# Mutating a nanobody against a Flavobacterium DUF3887 protein

The target is a DUF3887 domain-containing protein from Flavobacterium.

Target sequence: MKKIFYFFTVVLFVSCQFNGTNVNEESKKGEAEKVAEVLYTDIAKQDFKKAEMLFGDKFFEVTTREDLQKMFTMLNEKLGNYKSRKLANWQTTSTVGTNPATNYVLVYTVEYDKFSAEEKIILSKVDDDIKILGYNVNSKAFLN

Starting nanobody: EVQLVESGGGLVQAGGSLRLSCVASGINFMYLTEAWYRQPPGNERDWVATIRLSGTNYADSVKGRFTVSRDNAKNTLYLQMNSLEPEDTATYYCWDAQNNIWGQGTLVTVSS

Computed backbone of the complex, before any changes:
């Protein structure tokens, strides 16, 4: 009986190599919000070429740089100039182990001159850089 | 949360036409890139058409017969399918690249 108990314990400790997942860490939120601050600063200045530099290769696999520039111009025309934002929701996921990854989602309520919008920013850490992979703007401004 | 719902599928004779719709679930958002895919029975999902702010692109097999368009006021993506062939039989899906979300699909059956 004691020998079986020891083998059971040793096997459990030795076999506890696994991938871990950490969610909603405040430090990861802060990392993503720093990128969002640069994005909205560039939008506020209408420096859309500079804003484009925040977007990663994965974003451009399905969307061209020309389309992103057209989107920024259209947002400015339909929503007006940027005024302020408020973080409404966020989520982060970090995995460790064989395929480490950090993914970020930020949802802002954004005030512009003409309309407000709900804006979702999807980011991922690529090497040491955090890049935008998705950017979605939901507003009543697009009904017309 | 954005959800996509396709409709407009059904049974149609070869040479006929159908118009598929893809509606975002009551939330209006600015699209950048949206696409139509199809999955023929027993096969993998194939690209059909893409719409971007800069224009549209089509798979060679549908070029000239299919037209993708968007009505931003209705928050709806369309696929107009003309001159349908039995090989167009598939479940058709819309995809929004920015959110990486798919609709549930709408079945199109083209009979000879």
């Amino acid at each position: 009986m004691k020998k079986i108990f020891y083998f059971f314990t040793v096997v459990l400790f030795v076999s506890c190599q696994f991938n871990g997942t950490n969610v909603n860490e405040e430090s990861k939120k802060g990392e993503a919000e720093k990128v969002a601050e640069v994005l909205y600063t560039d939008i506020a200045k209408q420096d859309f070429k500079k804003a484009e530099m925040l977007f990663g290769d994965k974003f451009f696999e399905v969307t061209t740089r020309e389309d992103l520039q057209k989107m920024f111009t259209m947002l400015n025309e339909k929503l007006g100039n940027y005024k302020s934002r408020k973080l409404a929701n966020w989520q982060t996921t970090s995995t460790v182990g064989t395929n480490p990854a950090t993914n970020y989602v930020l949802v802002y309520t954004v005030e512009y001159d003409k309309f407000s919008a709900e804006e979702k920013i999807i980011l991922s850490k690529v090497d040491d850089d955090i890049k935008i992979l998705g950017y979605n703007v939901n507003s009543k401004a697009f009904l017309n | 949360e954005v959800q996509l719902v396709e409709s407009g599928g059904g049974l149609v004779q070869a040479g006929g036409s159908l118009r598929l719709s893809c509606v975002a679930s009551g939330i209006n958002f600015m699209y950048l890139t949206e696409a139509w895919y199809r999955q023929p029975p027993g096969n993998e999902r194939d690209w059909v058409a893409t719409i971007r702010l800069s224009g549209t692109n089509y798979a060679d097999s549908v070029k000239g017969r299919f037209t993708v368009s968007r009505d931003n006021a209705k928050n709806t993506l369309y696929l107009q399918m003309n001159s349908l062939e039995p090989e167009d039989t598939a479940t058709y899906y819309c995809w929004d690249a920015q959110n990486n979300i798919w609709g549930q699909g709408t079945l199109v059956t083209v009979s000879s």

Every structure and binding effect described here is computed rather than measured.

## CDR1 and its neighboring loops

What does L32I/S54V do to the starting nanobody, our first template? Binder L32 rests against target F59, T63 and M71, while S54 in CDR2 hydrogen-bonds to target D67 through both backbone and side chain.

Prediction: The pair is predicted to impair binding and is dropped. No reliable pose emerges. Valine lacks the hydroxyl that bonds to D67, a plausible cost, though L32I may contribute.

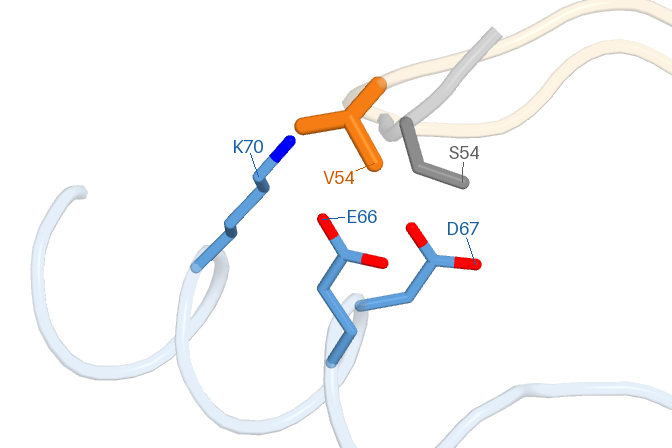
S54V, laid onto the template's pose, with the old side chain gray, the new one orange and target E66, D67 and K70 blue. Throughout, dashed lines are the polar contacts of just the one model drawn; the text goes by what most predictions agree on, which may be fewer bonds.

How does N28K/F29L fare? Binder N28 makes backbone hydrogen bonds with target N138 and S139 and touches L143, while binder F29 lies against N138.

Prediction: This design is expected to be a weaker binder, so the template stays. Its placement is too uncertain to show which mutation is responsible.

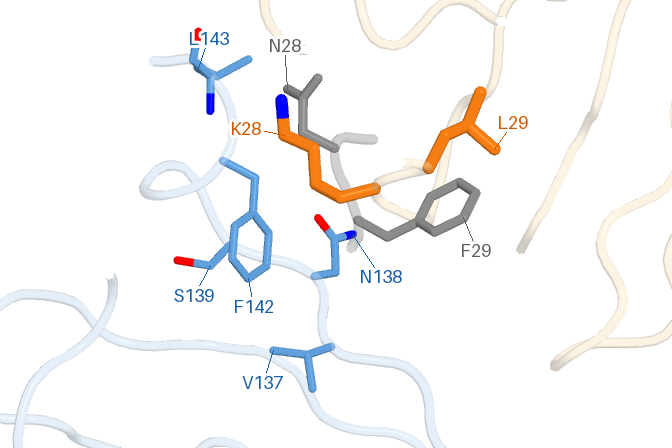
N28K/F29L, laid onto the template's pose near target N138, S139 and L143.

What follows from L32V/N99E, given that binder L32 touches target F59, T63 and M71, and N99 in CDR3 hydrogen-bonds to target N136?

Prediction: Binding is computed to be about unchanged, and neither mutation is kept. V32 reaches only M71. E99 retains the N136 bond and adds a salt bridge to target K120, while binder R52 forms another with target D67. The charge pairs may offset the lost packing.

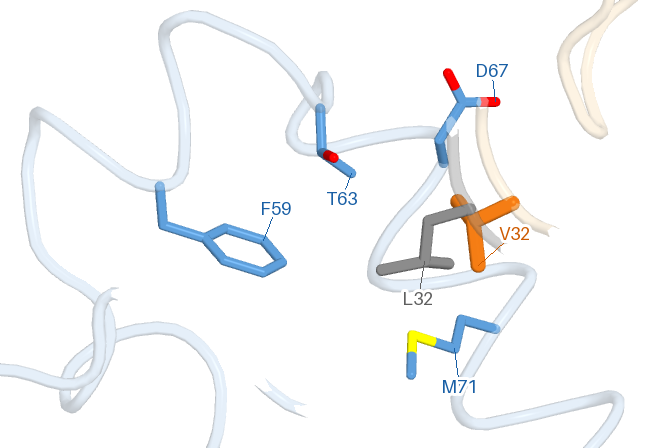
L32V among target F59, T63, D67 and M71.

Binder F29 leans on N138 in a target strand. What is the effect of F29Q alone?

Prediction: F29Q is predicted to improve binding and joins the template. Q29 only grazes target N136, V137, N138 and F142, and binder Q98 loses its hydrogen bond to target T63, so the contacts do not explain the gain. Glutamine may simply suit these polar surroundings better than an aromatic ring.

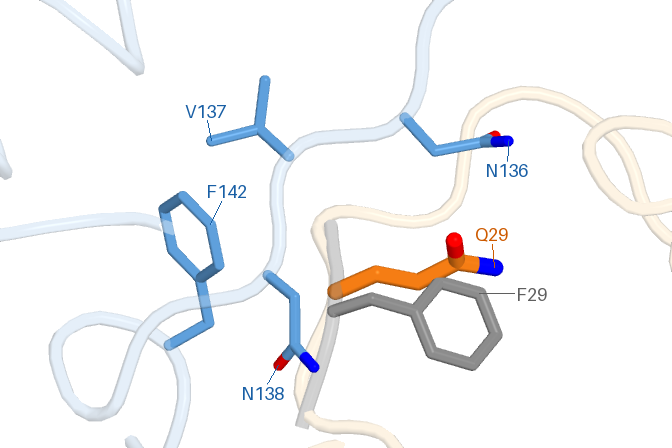
F29Q beside target N136, V137, N138 and F142.

## CDR2 and the target surface around D67

Binder R52 hydrogen-bonds to the backbone of target V62 and touches D67, and binder N99 bonds to target N136. What happens with R52N/N99T?

Prediction: The change is computed to be strongly unfavorable and is discarded. There is no dependable pose, but asparagine is probably too short to replace arginine, and threonine may miss N136.

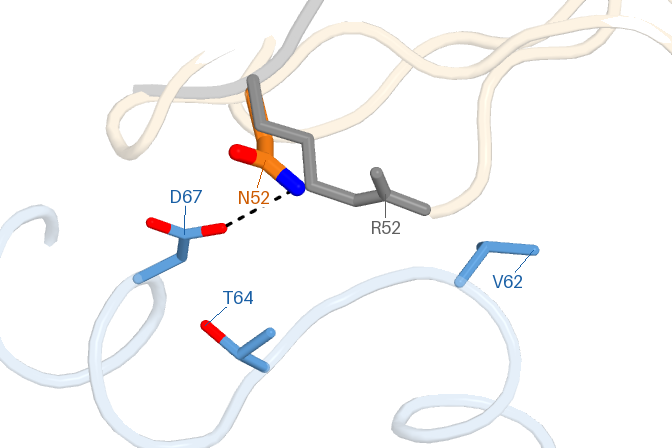
R52N near target V62, T64 and D67.

What about Q29K/L53G? Binder Q29 lightly brushes target N136 to N138 and F142, whereas binder L53 sits against the target's helical D67, K70, M71 and M74.

Prediction: A much weaker binder is expected, and the template is unchanged. The design cannot be placed with confidence. Glycine removes the side chain covering the helix, a likely cost that cannot be separated from the new charge at 29.

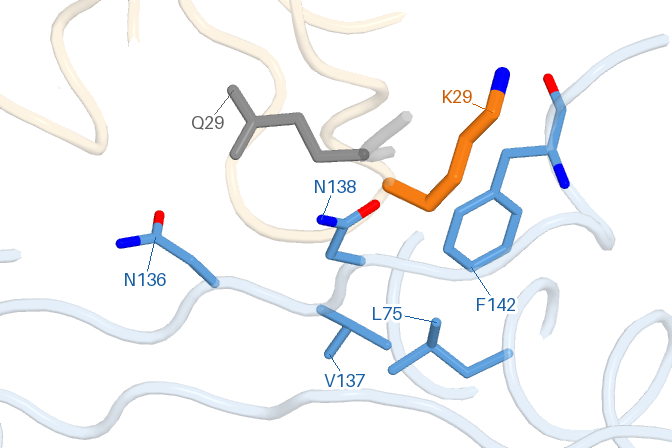
Q29K, laid onto the template's pose near target N136, N138 and F142.

Binder S54 holds target D67 through backbone and side chain. What does S54V do by itself?

Prediction: It is predicted to impair binding, so S54 stays. V54 keeps the backbone bond and touches target E66, but the side-chain bond disappears. Farther away, binder I27 leaves target N138, and binder Q98 and N99 lose their bonds to target N136. The hydroxyl's grip on the carboxylate may help seat the whole nanobody.

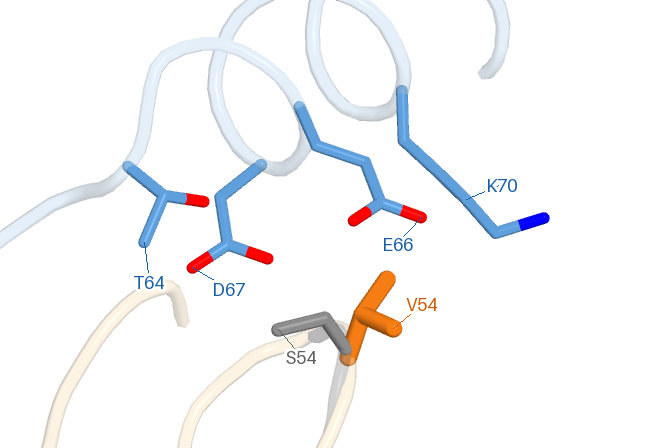
S54V beside target T64, E66, D67 and K70.

## The hydrophobic patch and its polar edges

How does Q29E/M30F compare with the template? Binder Q29 makes only glancing contacts, while M30 nestles among target M71, M74, L75, K78 and F142.

Prediction: Little change in binding is predicted, and the pair is not adopted. E29 touches target N136. F30 meets the same residues as methionine except K78, and its backbone bonds to that of target V137. Contacts lost by binder I27, R52 and Q98 may cancel any benefit.

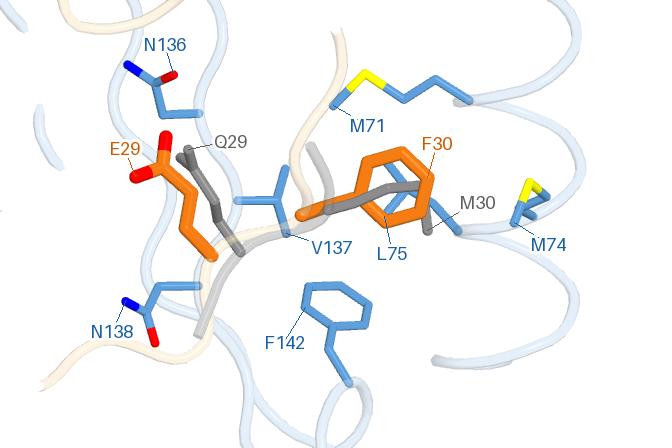
Q29E/M30F with target M71, M74, L75, N136 and F142.

Binder S54 and N99 hydrogen-bond to target D67 and N136, respectively. What comes of S54A/N99G?

Prediction: These mutations are predicted to impair binding severely and are left behind. No trustworthy pose is found. Neither new residue can make a side-chain hydrogen bond, so the design probably loses anchors on separate parts of the target.

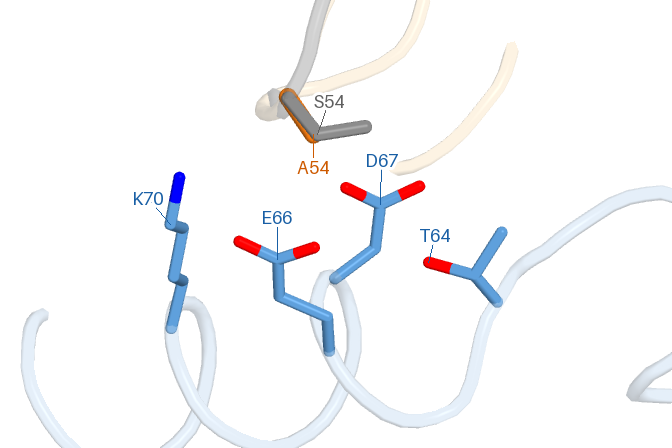
S54A near target T64, E66, D67 and K70.

What does M30F/L32M do? Binder M30 occupies the patch of target M71, M74, L75, K78 and F142, and binder L32 now touches target T63 and M71.

Prediction: The combination is computed to be favorable and becomes the template. F30 contacts M71, M74, L75 and F142 and pairs its backbone with target V137. M32 keeps T63 and M71 and also reaches target F59, while the backbone of binder Q29 bonds to target N138. A rigid ring and a flexible methionine may fill this nonpolar surface well together, although neither mutation is tested alone.

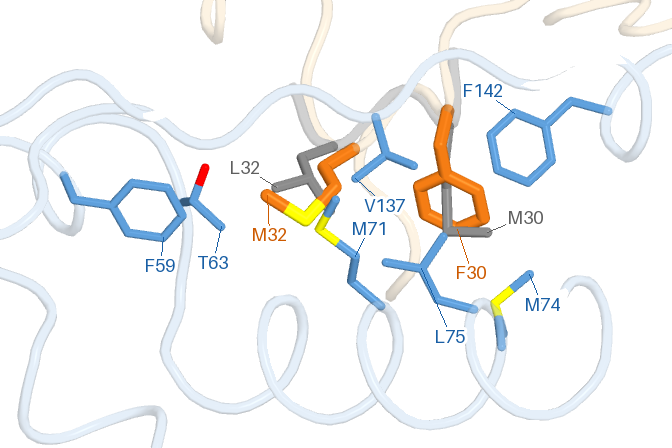
M30F/L32M against target F59, T63, M71, M74, L75 and F142.

Binder Q29 now has a backbone bond to target N138, and binder F30 lies on target M71, M74, L75 and F142. Where does Q29F/F30M lead?

Prediction: This design is expected to be a far weaker binder and is set aside. F29 finds no stable contact. M30 touches target M74, K78 and F142 but lacks the V137 bond, and binder N28 loses target S139 and L143. The design differs from the start only by L32M, which suggests that M32 is not enough on its own.

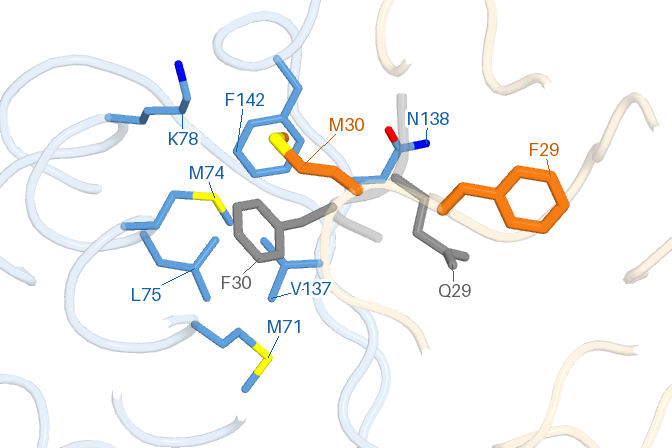
Q29F/F30M near target M74, K78, N138 and F142.

What is the effect of F30G, where binder F30 covers the hydrophobic patch and bonds to the backbone of target V137?

Prediction: F30G is computed to be unfavorable, so phenylalanine remains. G30 scarcely reaches target F142, the V137 bond is gone, and binder M32 loses target T63 and M71. Binder Y31 picks up M71, apparently without making up the difference. The ring probably both buries nonpolar surface and steadies the loop.

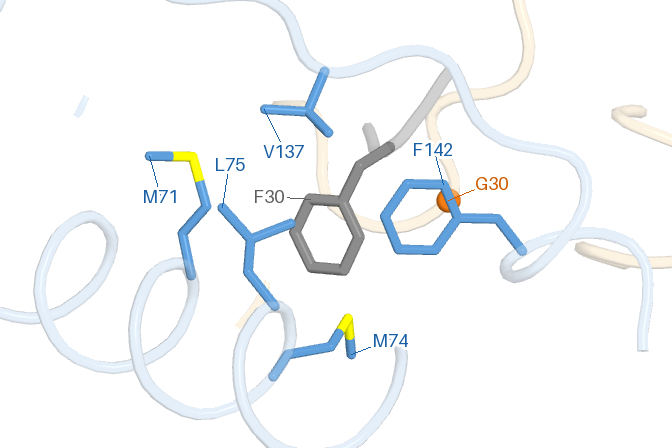
F30G facing target M71, M74, L75, V137 and F142.

With binder F30 on that patch and binder N99 bonded to target N136, how does F30W/N99D fare?

Prediction: Binding is predicted to be greatly impaired, and the template stands. With no reliable pose, the cause is unclear: tryptophan may be too bulky, and aspartate adds charge while removing a hydrogen-bond donor.

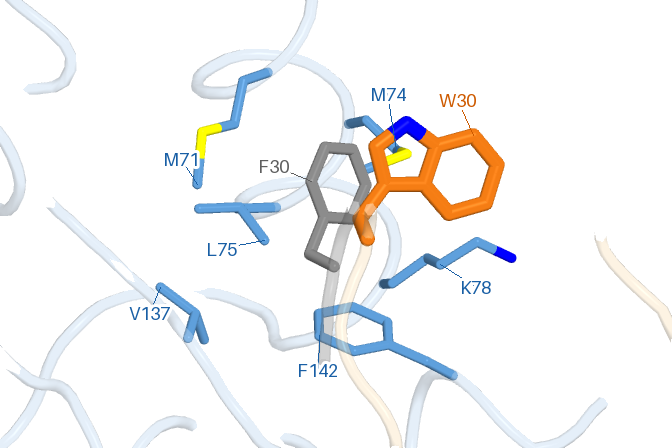
F30W among target M71, M74, L75, K78 and F142.

And N28D/F30W? Binder F30 fills the patch, while N28 pairs its backbone with target S139 and touches S139 and L143.

Prediction: This pair is computed to be highly unfavorable and is not retained. Its pose is also unresolved. Tryptophan is common to both designs, which hints at crowding, but a carboxylate beside nonpolar L143 could be costly too.

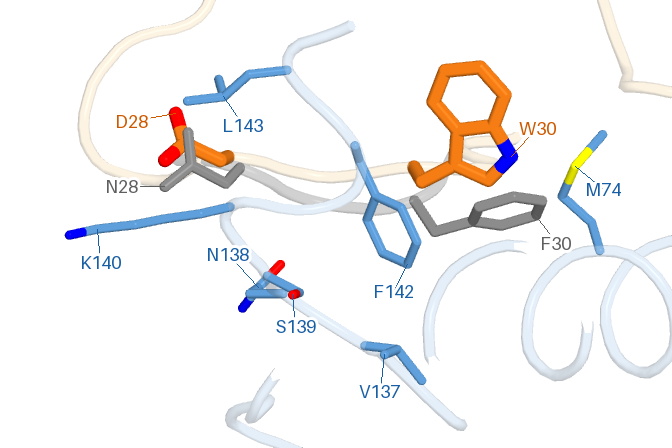
N28D/F30W near target M74, S139, F142 and L143.

What results from F30I/L53Y? Binder F30 touches target M71, M74, L75 and F142, and binder L53 touches target D67, K70 and M71.

Prediction: A weaker binder is expected, so neither mutation carries forward. I30 keeps M74, L75 and F142 but loses the bond to target V137, and Y53 meets D67, K70 and M74. Neither reaches M71, which may account for some of the decline, as may the lost bond between binder N99 and target N136.

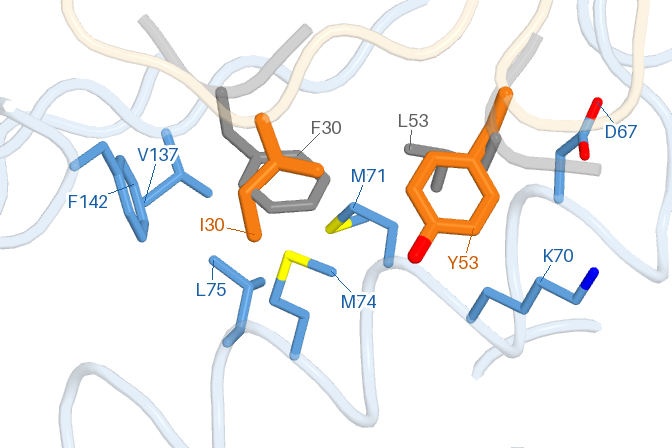
F30I/L53Y with target D67, K70, M71, M74, L75 and F142.

## The target helices around L143, V62 and M71

Binder N28 lies against target S139 and L143, and A97 in CDR3 rests on target V62. What does N28I/A97P do?

Prediction: The design is expected to be a stronger binder and takes over as the template. I28 preserves the S139 backbone bond and both contacts, and extends to target K140 and F142. P97 stays on V62. Binder Q29 and Q98 gain contacts with target N136, though binder M32 leaves target T63. Isoleucine may suit the nonpolar F142 and L143, and proline may stiffen CDR3, but their contributions cannot be separated.

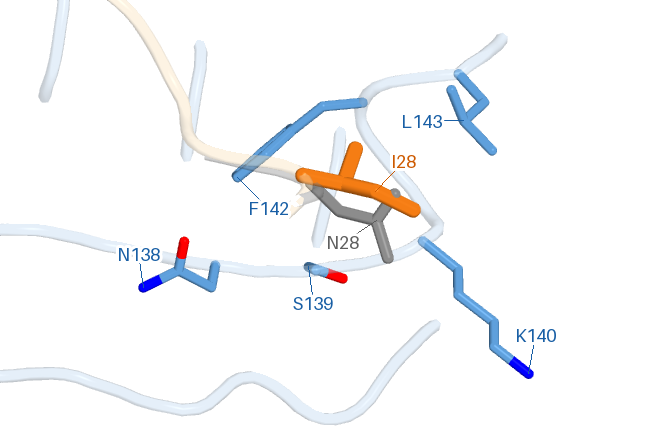
N28I beside target S139, K140, F142 and L143.

How does I27V/L53V fare, when binder I27 touches target N138 and binder L53 spans target D67, K70, M71 and M74?

Prediction: The pair is predicted to impair binding and is dropped. V27 still touches N138, but V53 reaches only D67 and K70, and binder I28 loses target K140. Valine at 53 is probably too short to cover the methionines.

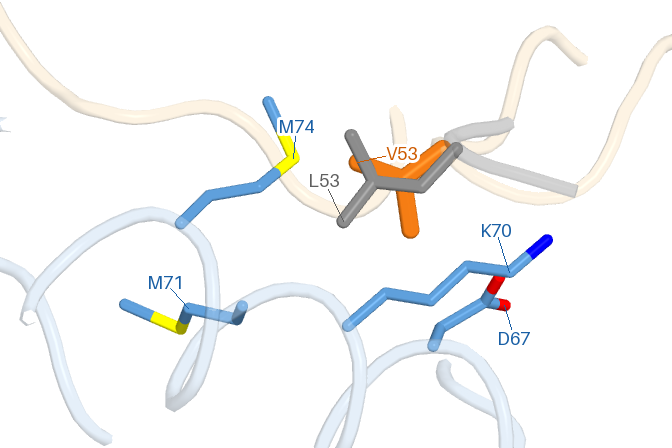
L53V facing target D67, K70, M71 and M74.

What happens with F30N/L53F? Binder F30 sits on target M71, M74, L75 and F142, sharing the methionines with binder L53, which also touches target D67 and K70.

Prediction: The mutations are computed to be strongly unfavorable, leaving the template as it is. No convincing pose is available. A polar amide probably suits the hydrophobic patch poorly, and the ring at 53 may add to the cost.

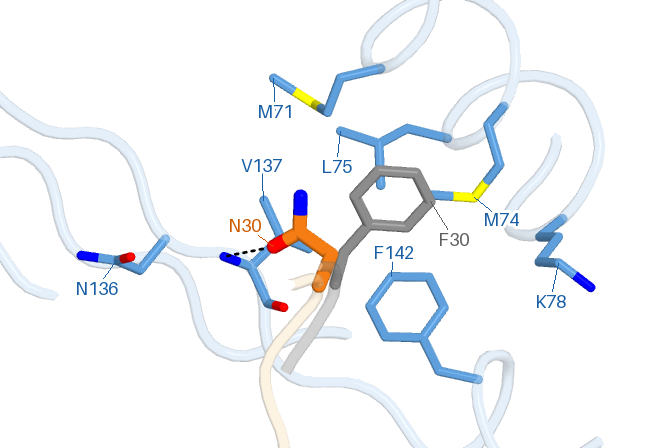
F30N among target M71, M74, L75, V137 and F142.

## The whole interface

The best design carries N28I/F29Q/M30F/L32M/A97P. It is expected to be a far stronger binder than the starting nanobody, and its interface is modelled with confidence.

Final sequence: EVQLVESGGGLVQAGGSLRLSCVASGIIQFYMTEAWYRQPPGNERDWVATIRLSGTNYADSVKGRFTVSRDNAKNTLYLQMNSLEPEDTATYYCWDPQNNIWGQGTLVTVSS

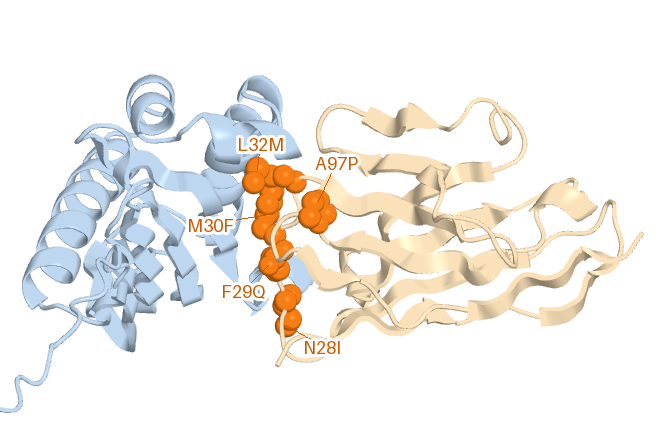
The final complex, with the target pale blue, the binder pale orange and the side chains that differ from the start as orange spheres.

The predictions favor a hydrophobic center built mainly from CDR1. Binder F30 covers target M71, M74, L75 and F142, flexible M32 reaches target F59, L68 and M71, and I28 lies along target F142 and L143. From CDR2, L53 has the reach to meet both target methionines. The backbones of binder positions 28 and 30 pair with target S139 and V137.

Around this center, they favor polar side chains: a hydroxyl at binder 54 for target D67, and amides at binder 29, 98 and 99 beside target N136. Target V62 takes a backbone hydrogen bond from binder T33 and a compact nonpolar partner in P97.

Single mutations argue against phenylalanine at binder 29, glycine at 30 and valine at 54. Less certainly, since the evidence comes from paired mutations, the predictions also disfavor tryptophan, isoleucine or asparagine at 30, smaller or aromatic residues at 53, and giving up the hydrogen-bonding side chains at 52 and 99.